Scientist: How does a small helical protein hold on to a surface that mixes exposed aromatic and aliphatic side chains with a cluster of glutamates? It has to cover the greasy parts while keeping the charges paired or in water. That is the problem at this site on dTDP-glucose 4,6-dehydratase.

The target sequence is: MRLLVTGGAGFIGSHFIDYELANDQNVEIVNLDALTYAGNTVNNALAAGNARYHFVHGSINNRELVDWLLKEFEIDHIVNFAAESHVDRSLKDPELFTKTNVLGTQVLLDAAYQANIQKFIQISTDEVYGTMPPGQSAKEDDPLHPSSPYAASKASADLLALAMVHTFGMPICITRSTNNFGPRQHHEKLLPMLIQNALRNRPLMLYGQGTDIRDWLYVKDNCAAIDLVLRHGQLGQIFNIGAHQEKSNNEVTALVQSELGFSDQLIHHVTERPGHDLRYSLDTTRIENQLYWKRQTNFENGLKETIAWYRKHQR

The starting minibinder, 66 residues long, is: MKRKLRRRILKLYTKFIQKFANIFRDFVDDGDDDGDDGDDFDYDDFDEFVETLDKEFMRFLRRLER

Predicted complex (target, then binder):
């Protein structure tokens, strides 16, 4: 398998590259990443020593580069992690989400179609479904209700991918994962902030009342799910990926406190973020029944591994 | 042109861009906090410049294929 991974210097993408190189001795990987904010080639340090791994700097919006890579490396499979998710930068450049997440995805889809790619995986998010009422979980066929510019741009990319399936019969699957956590996650996210600030005895800033609920999925479990979809997913299908580990931000903070022993006095509530959703939850019946995927990492063990990683990489 | 040569040149260019980006980010982060009105070069200018370099490098690689 000759695999193009876009956004492979990011959090999830870098773990996926490591997963594939470790579990398939025949895979050759090209990592295309623009390194614009969350991408960091330090994340790829393990892969960089492997002769089957190649890094290329560039944007998925550069059609000429994409076409050249597909031909030069004889790419037959694509996994698209490339996305812009940085809120502060998007406020300064309102078109940033659209340019990367929508236009960039369309460029990559068109290039993949012209190159007769055997499989294309679009990486999406549970945020496209919007807030779920208590006791309910979104199914892959449910309507999309994105409430933020980021979520809307990801939903648009999903629809563009599905349009390529319906119009051209393209071999595309979409994965929609719940909230990933683990080593290499960007420091602006809740869990990295809690761990790093707690280790430095610095204030822990929680948005609002800390009652928002996310389903916490260990990043390596998500990589295993994406690998199953890449190799065995039925073409044109959407697969929800979730851990069924729903916790409020307050509950996550309490679990981090239990592991690290910091004082309640470090916890500070600040003004709520605009456009936030109260609860995300996914029904995972499709991936469990069709691909026999199951979550392997409970939150507590994933948290211990994540803390150990931050202790080793503290700076 | 041989694929081996193209891949060696690509690898060298990729390392150059990584080092250039790291140096520039360190330099700009130190300067932009001052709010200098005469500062004509920021992150958006850098990203656009690197995109231009990537495009010109790709055109060069294509000429080597001919």
């Amino acid at each position: 398998m000759r695999l193009l991974v876009t956004g492979g210097a990011g959090f999830i993408g870098s773990h996926f590259i490591d997963y594939e190189l470790a579990n398939d001795q025949n895979v050759e990987i090209v990592n295309l990443d623009a390194l614009t904010y969350a991408g960091n080639t330090v994340n790829n340090a393990l892969a960089a020593g492997n002769a089957r791994y190649h890094f290329v700097h560039g944007s998925i919006n550069n059609r000429e580069l994409v076409d050249w890579l597909l031909k030069e490396f004889e790419i037959d499979h694509i996994v698209n992690f490339a996305a812009e998710s940085h809120v502060d930068r998007s406020l300064k450049d309102p078109e940033l989400f659209t340019k990367t997440n929508v236009l960039g995805t369309q460029v990559l889809l068109d290039a993949a179609y012209q190159a007769n790619i055997q499989k294309f995986i679009q990486i999406s998010t549970d945020e496209v479904y919007g807030t779920m009422p208590p006791g309910q979980s979104a199914k892959e066929d449910d309507p999309l209700h994105p409430s933020s510019p980021y979520a809307a741009s990801k939903a648009s990319a999903d629809l563009l991918a599905l349009a390529m399936v319906h119009t051209f019969g393209m071999p595309i699957c979409i994965t929609r994962s719940t909230n990933n956590f683990g080593p290499r996650q960007h420091h602006e996210k809740l869990l990295p902030m809690l761990i790093q600030n707690a280790l430095r005895n610095r204030p822990l800033m929680l948005y609002g009342q800390g009652t928002d609920i996310r389903d916490w999925l260990y990043v390596k479990d998500n990589c295993a799910a994406i690998d199953l979809v890449l190799r065995h997913g039925q073409l044109g299908q959407i697969f929800n990926i979730g851990a069924h580990q729903e916790k409020s931000n307050n509950e996550v903070t309490a679990l981090v406190q239990s592991e690290l022993g910091f004082s309640d006095q470090l916890i500070h509530h600040v003004t709520e973020r605009p456009g936030h959703d109260l609860r995300y939850s996914l029904d995972t019946t499709r991936i469990e029944n069709q691909l026999y995927w199951k979550r392997q990492t409970n939150f507590e063990n994933g948290l211990k591994e994540t803390i150990a990683w931050y202790r080793k990489h503290q700076r | 042109m041989k694929r081996k040569l193209r891949r060696r040149i690509l690898k060298l260019y990729t390392k150059f861009i990584q080092k250039f980006a790291n140096i520039f980010r360190d330099f700009v982060d130190d300067g932009d906090d001052d709010g200098d009105d005469g500062d004509d070069f920021d992150y958006d200018d850098f990203d656009e410049f690197v995109e231009t370099l990537d495009k010109e490098f790709m055109r060069f690689l294509r000429r080597l294929e001919r």

Colleague: Every structure and binding effect here is computed, with nothing measured. Two binder helices meet the target. On the first, R3, R6 and R7 pair with the target's E74 and E72, while L10, T14, I17 and Q18 lie across the target strand containing F55, V56 and H57. The second reaches the target's R89, H57 and the helix carrying E64, L65 and W68.

Scientist: Suppose the starting design acquires R7Y and E65S. Which way does binding move?

Colleague: Downward, the prediction says. Binder R7 forms a salt bridge with target E72, hydrogen-bonds to its backbone and rests against F73, while binder E65 hydrogen-bonds to target W68. Tyrosine cannot supply the charge pairing, which may matter, but the mutant has no reliable pose to show its new contacts.

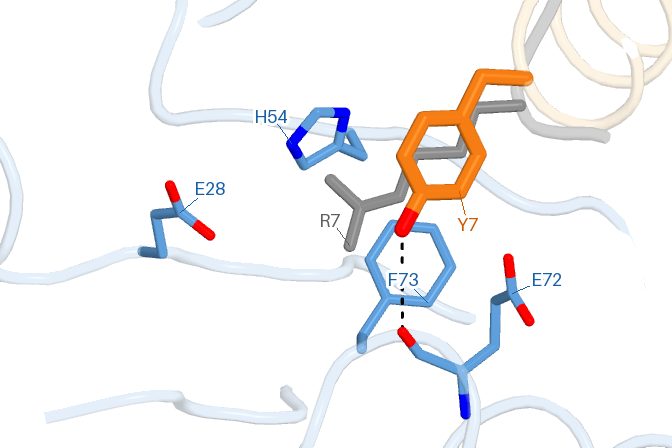
R7Y near target E72 and F73, with the old side chain in gray, the new one in orange and target residues in blue. In every panel, a dashed line is a polar contact in that particular model; some don't hold up in repeat predictions, and the text doesn't count them.

Scientist: Is the mutant with R6L and E65V an improvement?

Colleague: No, a predicted regression. Leucine cannot keep R6's salt bridge to target E72, and valine has no side-chain group to hydrogen-bond with target W68. Either loss could contribute, though the model cannot place this mutant with confidence.

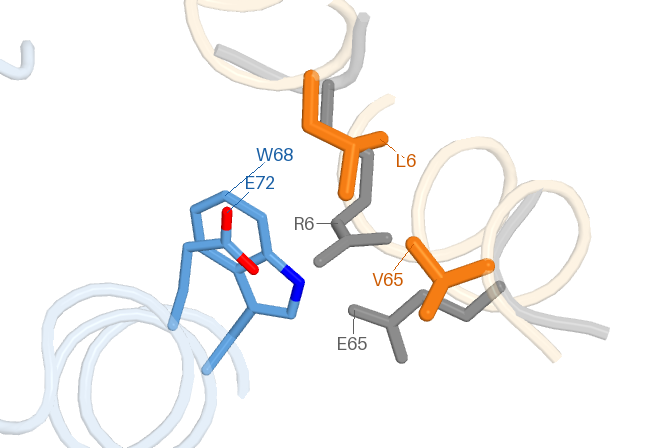
E65V and R6L by target W68 and E72, with the mutant laid onto the earlier design's pose.

Scientist: After R3N, R7K, D54E and R62K, how well does it bind?

Colleague: Less well than before, by prediction, and its position is uncertain. Three swaps keep their charge but alter geometry: lysine offers fewer hydrogen bonds than arginine to target E72 and E64, and glutamate is longer than the aspartate that bonds to target H57. R3N also removes the charge facing target E74.

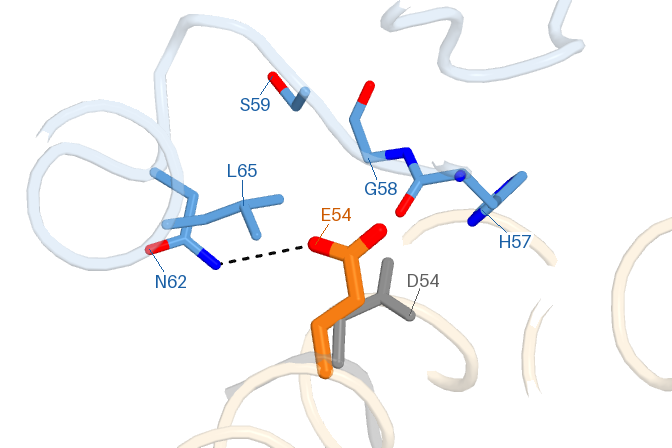
D54E beside target H57, G58, N62 and L65.

Scientist: Good or bad for binding: R6E with D54L?

Colleague: Very bad, as computed. R6E would set an acid against target E72, turning attraction into repulsion, and D54L removes a hydrogen-bond partner for target H57. That is inference from the starting contacts, since no dependable pose emerges.

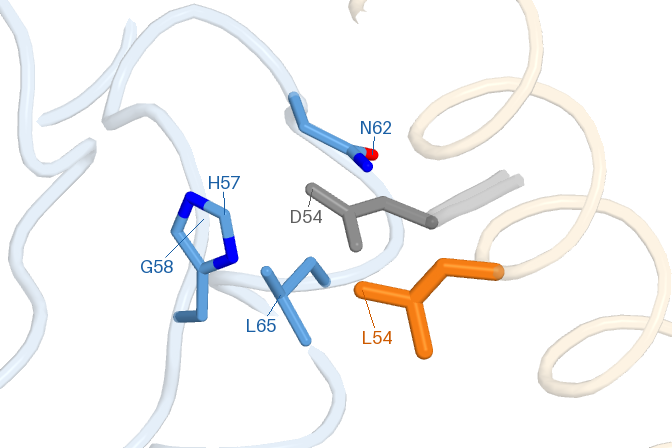
D54L beside target H57, G58, N62 and L65.

Scientist: Is a mutant carrying R3S, R6K, L10Q and R62K worse than the starting design?

Colleague: Yes, it is predicted to be worse, with no settled placement. Binder L10 sits among the target's V56, W68 and F73, a hydrophobic patch that probably suits a polar amide poorly. But three arginines that form salt bridges change too, so L10Q cannot take all the blame.

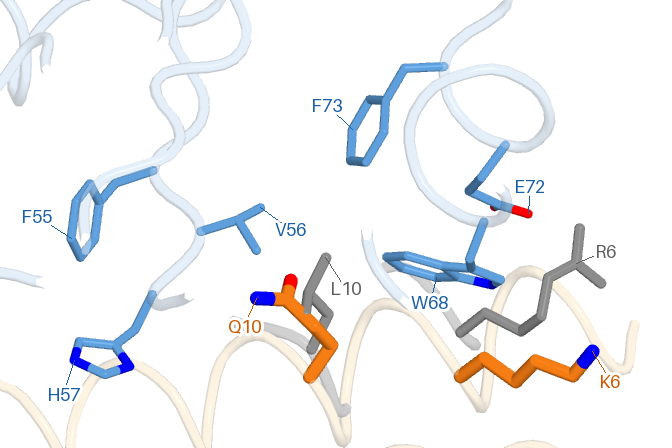
L10Q and R6K near target V56, W68, E72 and F73.

Scientist: Do D54A and E65Y weaken or strengthen the grip?

Colleague: They weaken it in the model. Alanine gives up the side-chain hydrogen bond to target H57. Tyrosine removes an acid lying close to target E72, but brings a large ring beside target W68. The pose is too doubtful to tell whether that ring fits.

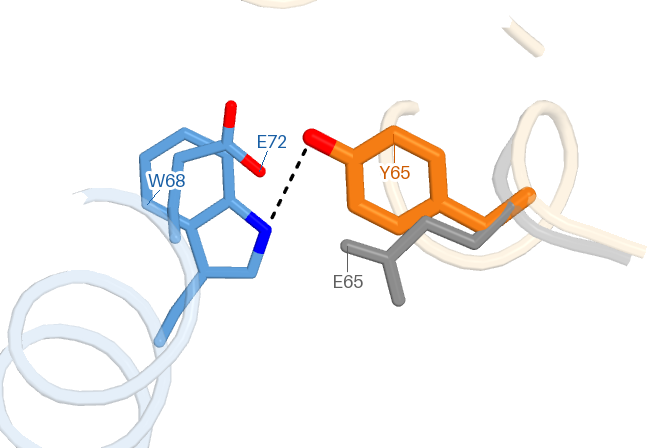
E65Y next to target W68 and E72.

Scientist: If the binder takes K55R and M58A, where does binding go?

Colleague: Sharply upward, by prediction, so this becomes the current lead. Binder K55 only grazes target N62, whereas arginine lies against it. Alanine at 58 keeps methionine's contacts with target E64 and L65 but loses W68. New salt bridges join binder R59 to target E64 and binder E65 to target K71. Perhaps the second helix seats better, though the two swaps' contributions cannot be separated.

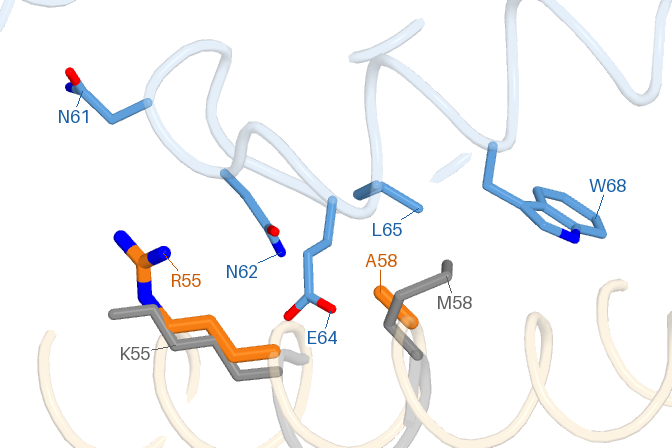
M58A and K55R with target N62, E64, L65 and W68.

Scientist: Does adding R62T and E65S improve on that?

Colleague: Yes, a predicted improvement, and both carry forward. Threonine trades R62's salt bridge with target E64 for a hydrogen bond and packing. Serine keeps the hydrogen bond to target W68 but gives up packing there and the bridge to K71. Binder R59 loses its bridge too, while binder L61 gains a backbone hydrogen bond to target W68. Short hydroxyl side chains may suit this close approach. E65S also appeared in a poorer mutant with R7Y, so its context seems to matter.

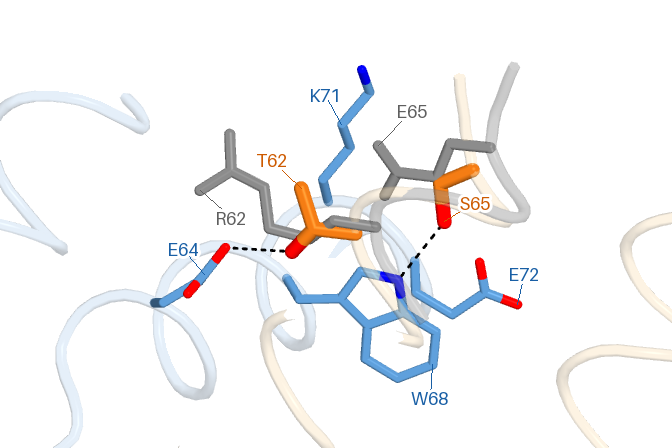
E65S and R62T facing target E64, W68, K71 and E72.

Scientist: How well does the current lead bind after R6Q and A58L?

Colleague: Far less well, the model suggests. R6 lies against target W68 and pairs with E72, but glutamine makes no lasting contact, and binder R3 pairs with E72 instead. Leucine at 58 adds contact with target W68, yet the hydrogen bonds from binder L61 and T62 disappear. It may be nudging the helix out of place.

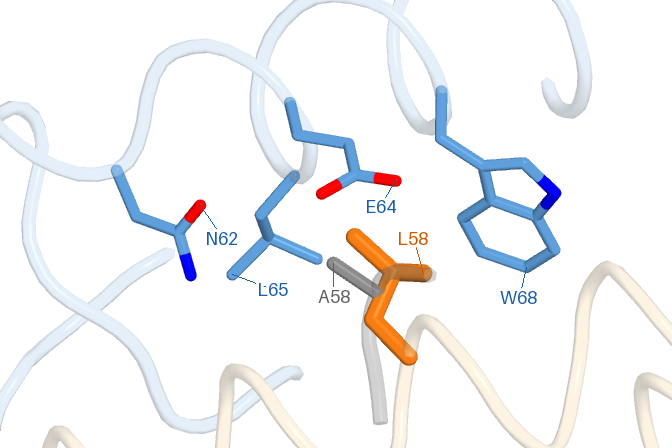
A58L among target N62, E64, L65 and W68.

Scientist: R6S together with A21R: good or bad?

Colleague: Neither, as predicted, so the current lead stays. Serine still touches target W68 but loses the bridge to E72. Where binder A21 has no steady contact, arginine packs against target L35 and H57 and hydrogen-bonds to H57 and the A34 backbone. Gain and loss may cancel, and the R6 bridge looks dispensable in this combination.

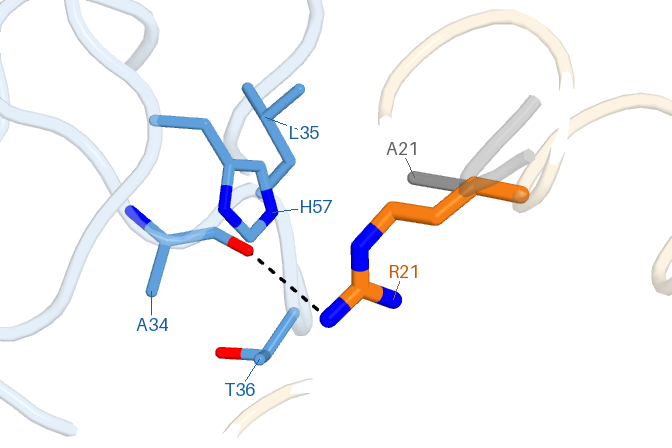
A21R near target A34, L35, T36 and H57.

Scientist: Is the mutant with Q18L, A21I, D47H and V50L worse than the current lead?

Colleague: No, it is predicted to be better and takes over as the current lead. Leucine at 18 adds target T41 to glutamine's contact with F55. Isoleucine at 21 reaches target L35, and leucine at 50 rests on target H57, which valine only brushes. Histidine at 47 exchanges a salt bridge with target R89 for packing on T36. Binder R25 also gains a hydrogen bond to the target's L35 backbone. Broader nonpolar coverage plausibly explains the gain, which belongs to the four swaps as a group.

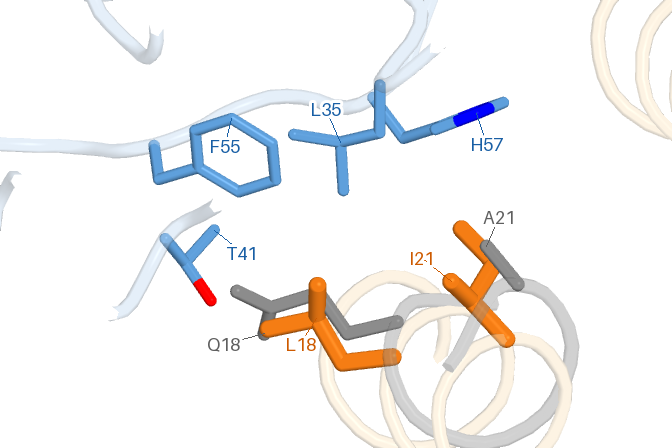
Q18L and A21I by target L35, T41, F55 and H57.

Scientist: Would R3L with A58M loosen or tighten the hold?

Colleague: Loosen it, according to the calculation. Leucine loses R3's bridge to target E74 and merely skims E72. Methionine at 58 trades target E64 for W68 while keeping L65, and binder L61's backbone hydrogen bond goes, as it does in the A58L mutant. Lost charge pairing, a shifted helix or both could be responsible.

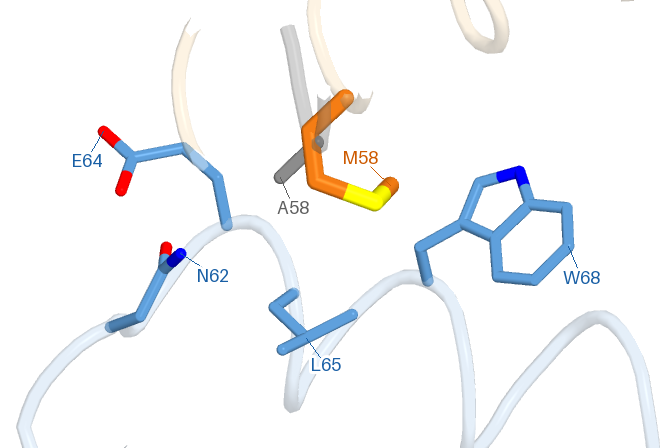
A58M among target N62, E64, L65 and W68.

Scientist: Imagine the current lead with T14I and R25K. Which way does binding shift?

Colleague: Probably nowhere; the prediction stays flat and neither swap is kept. Isoleucine extends threonine's contact with target F55 to V56 and H57. Lysine, however, loses R25's hydrogen bonds to the target backbone at L35 and G39, and hardly reaches that loop. Extra packing may offset the missing bonds.

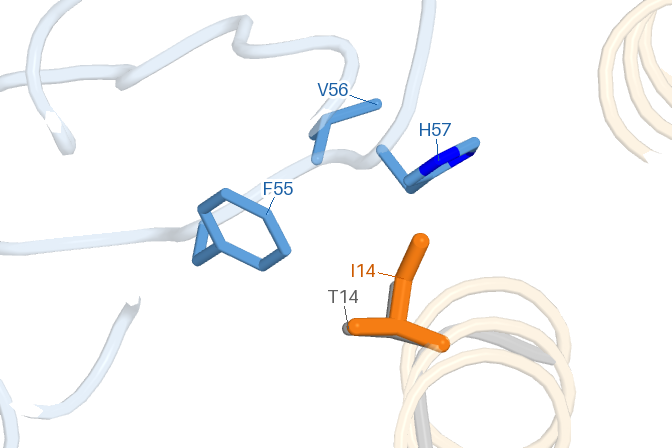
T14I against target F55, V56 and H57.

Scientist: Do R7K, I17W, D54Q and L61M make an improvement?

Colleague: No, a large predicted regression, without a trustworthy pose. Binder I17 and D54 both contact target H57, so tryptophan and glutamine could crowd it. The swaps at 7 and 61 also put the hydrogen bonds to target E72 and W68 at risk. Every mutant so far that changes D54 fares worse, although each has other swaps.

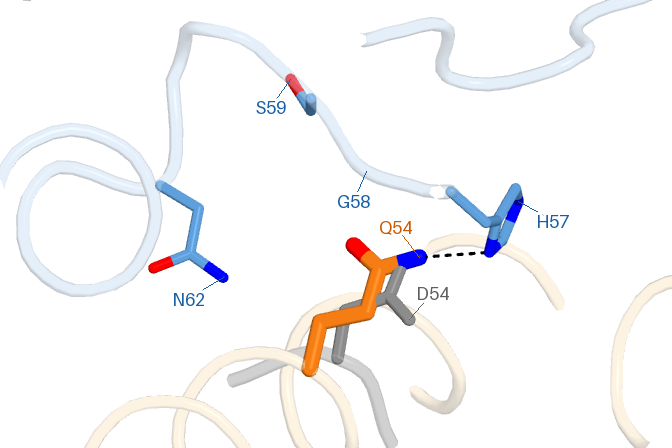
D54Q beside target H57, G58, S59 and N62.

Scientist: And how does it bind after R7M and A58Y?

Colleague: About as well as before, by prediction, so the current lead stands. Methionine loses R7's polar bonds but packs on target E72 and F73, while binder R3 switches from target E74 to E72. Tyrosine contacts target L65 and W68, leaving E64. Binder R59 regains its bridge to target E64 and binder Y43 meets target T36, though binder L10 and D54 lose some packing. So a large residue can be accommodated at 58, and the contacts don't clearly explain why this mutant holds up.

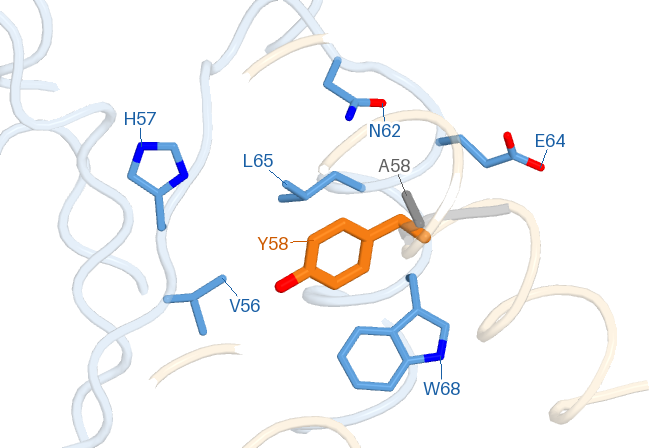
A58Y near target N62, E64, L65 and W68.

Scientist: Are L61M and T62I good or bad for binding?

Colleague: Neither in the model, and they are not kept. Methionine still packs on target W68, without the backbone hydrogen bond. Isoleucine loses threonine's hydrogen bond to target E64 but packs on both E64 and W68. Binder R59 pairs with target E64 again, and binder R6 leaves target W68. Packing and a salt bridge may make up for the lost hydrogen bonds.

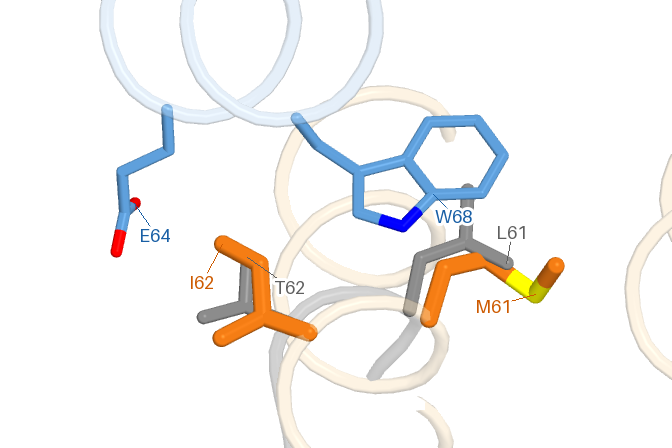
T62I and L61M against target E64 and W68.

Scientist: Which design comes out best overall?

Colleague: The one combining Q18L, A21I, D47H, V50L, K55R, M58A, R62T and E65S. It is predicted to bind far better than the start, with a confidently modelled interface.

Its sequence is: MKRKLRRRILKLYTKFILKFINIFRDFVDDGDDDGDDGDDFDYDDFHEFLETLDREFARFLTRLSR

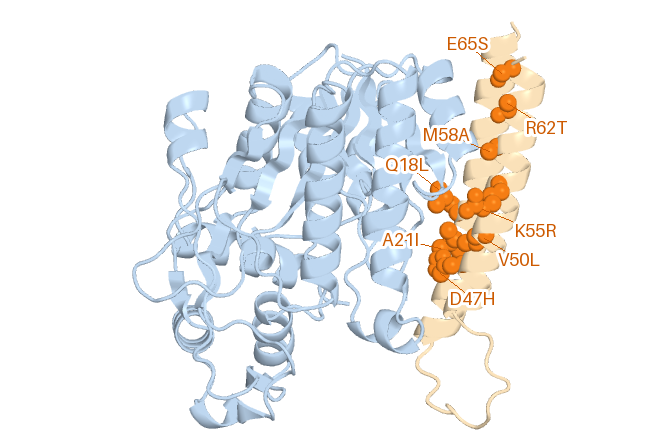
The final complex, with the target in pale blue, the binder in pale orange and side chains that differ from the start as orange spheres.

Scientist: So what does this target want from a binder?

Colleague: The predictions favor broad nonpolar coverage, with binder L10 on target V56, W68 and F73, L18 on target F55 and T41, I21 on target L35, and I17 and L50 on target H57. Around that, they favor binder arginines at 3, 6 and 7 facing target E72 and E74, R25 bonding to the loop backbone, and D54 bonding to target H57. Along the target's E64 to W68 helix, the favored combination is binder R55, a small A58, and short hydroxyl side chains at 62 and 65, with L61 against target W68.

They disfavor mutants that put an acid at binder position 6, make 10 polar, replace D54, or place leucine or methionine at 58, although tyrosine there is tolerated alongside R7M. Since every swap comes with others, these are predicted preferences for combinations, and no single swap is shown to be decisive.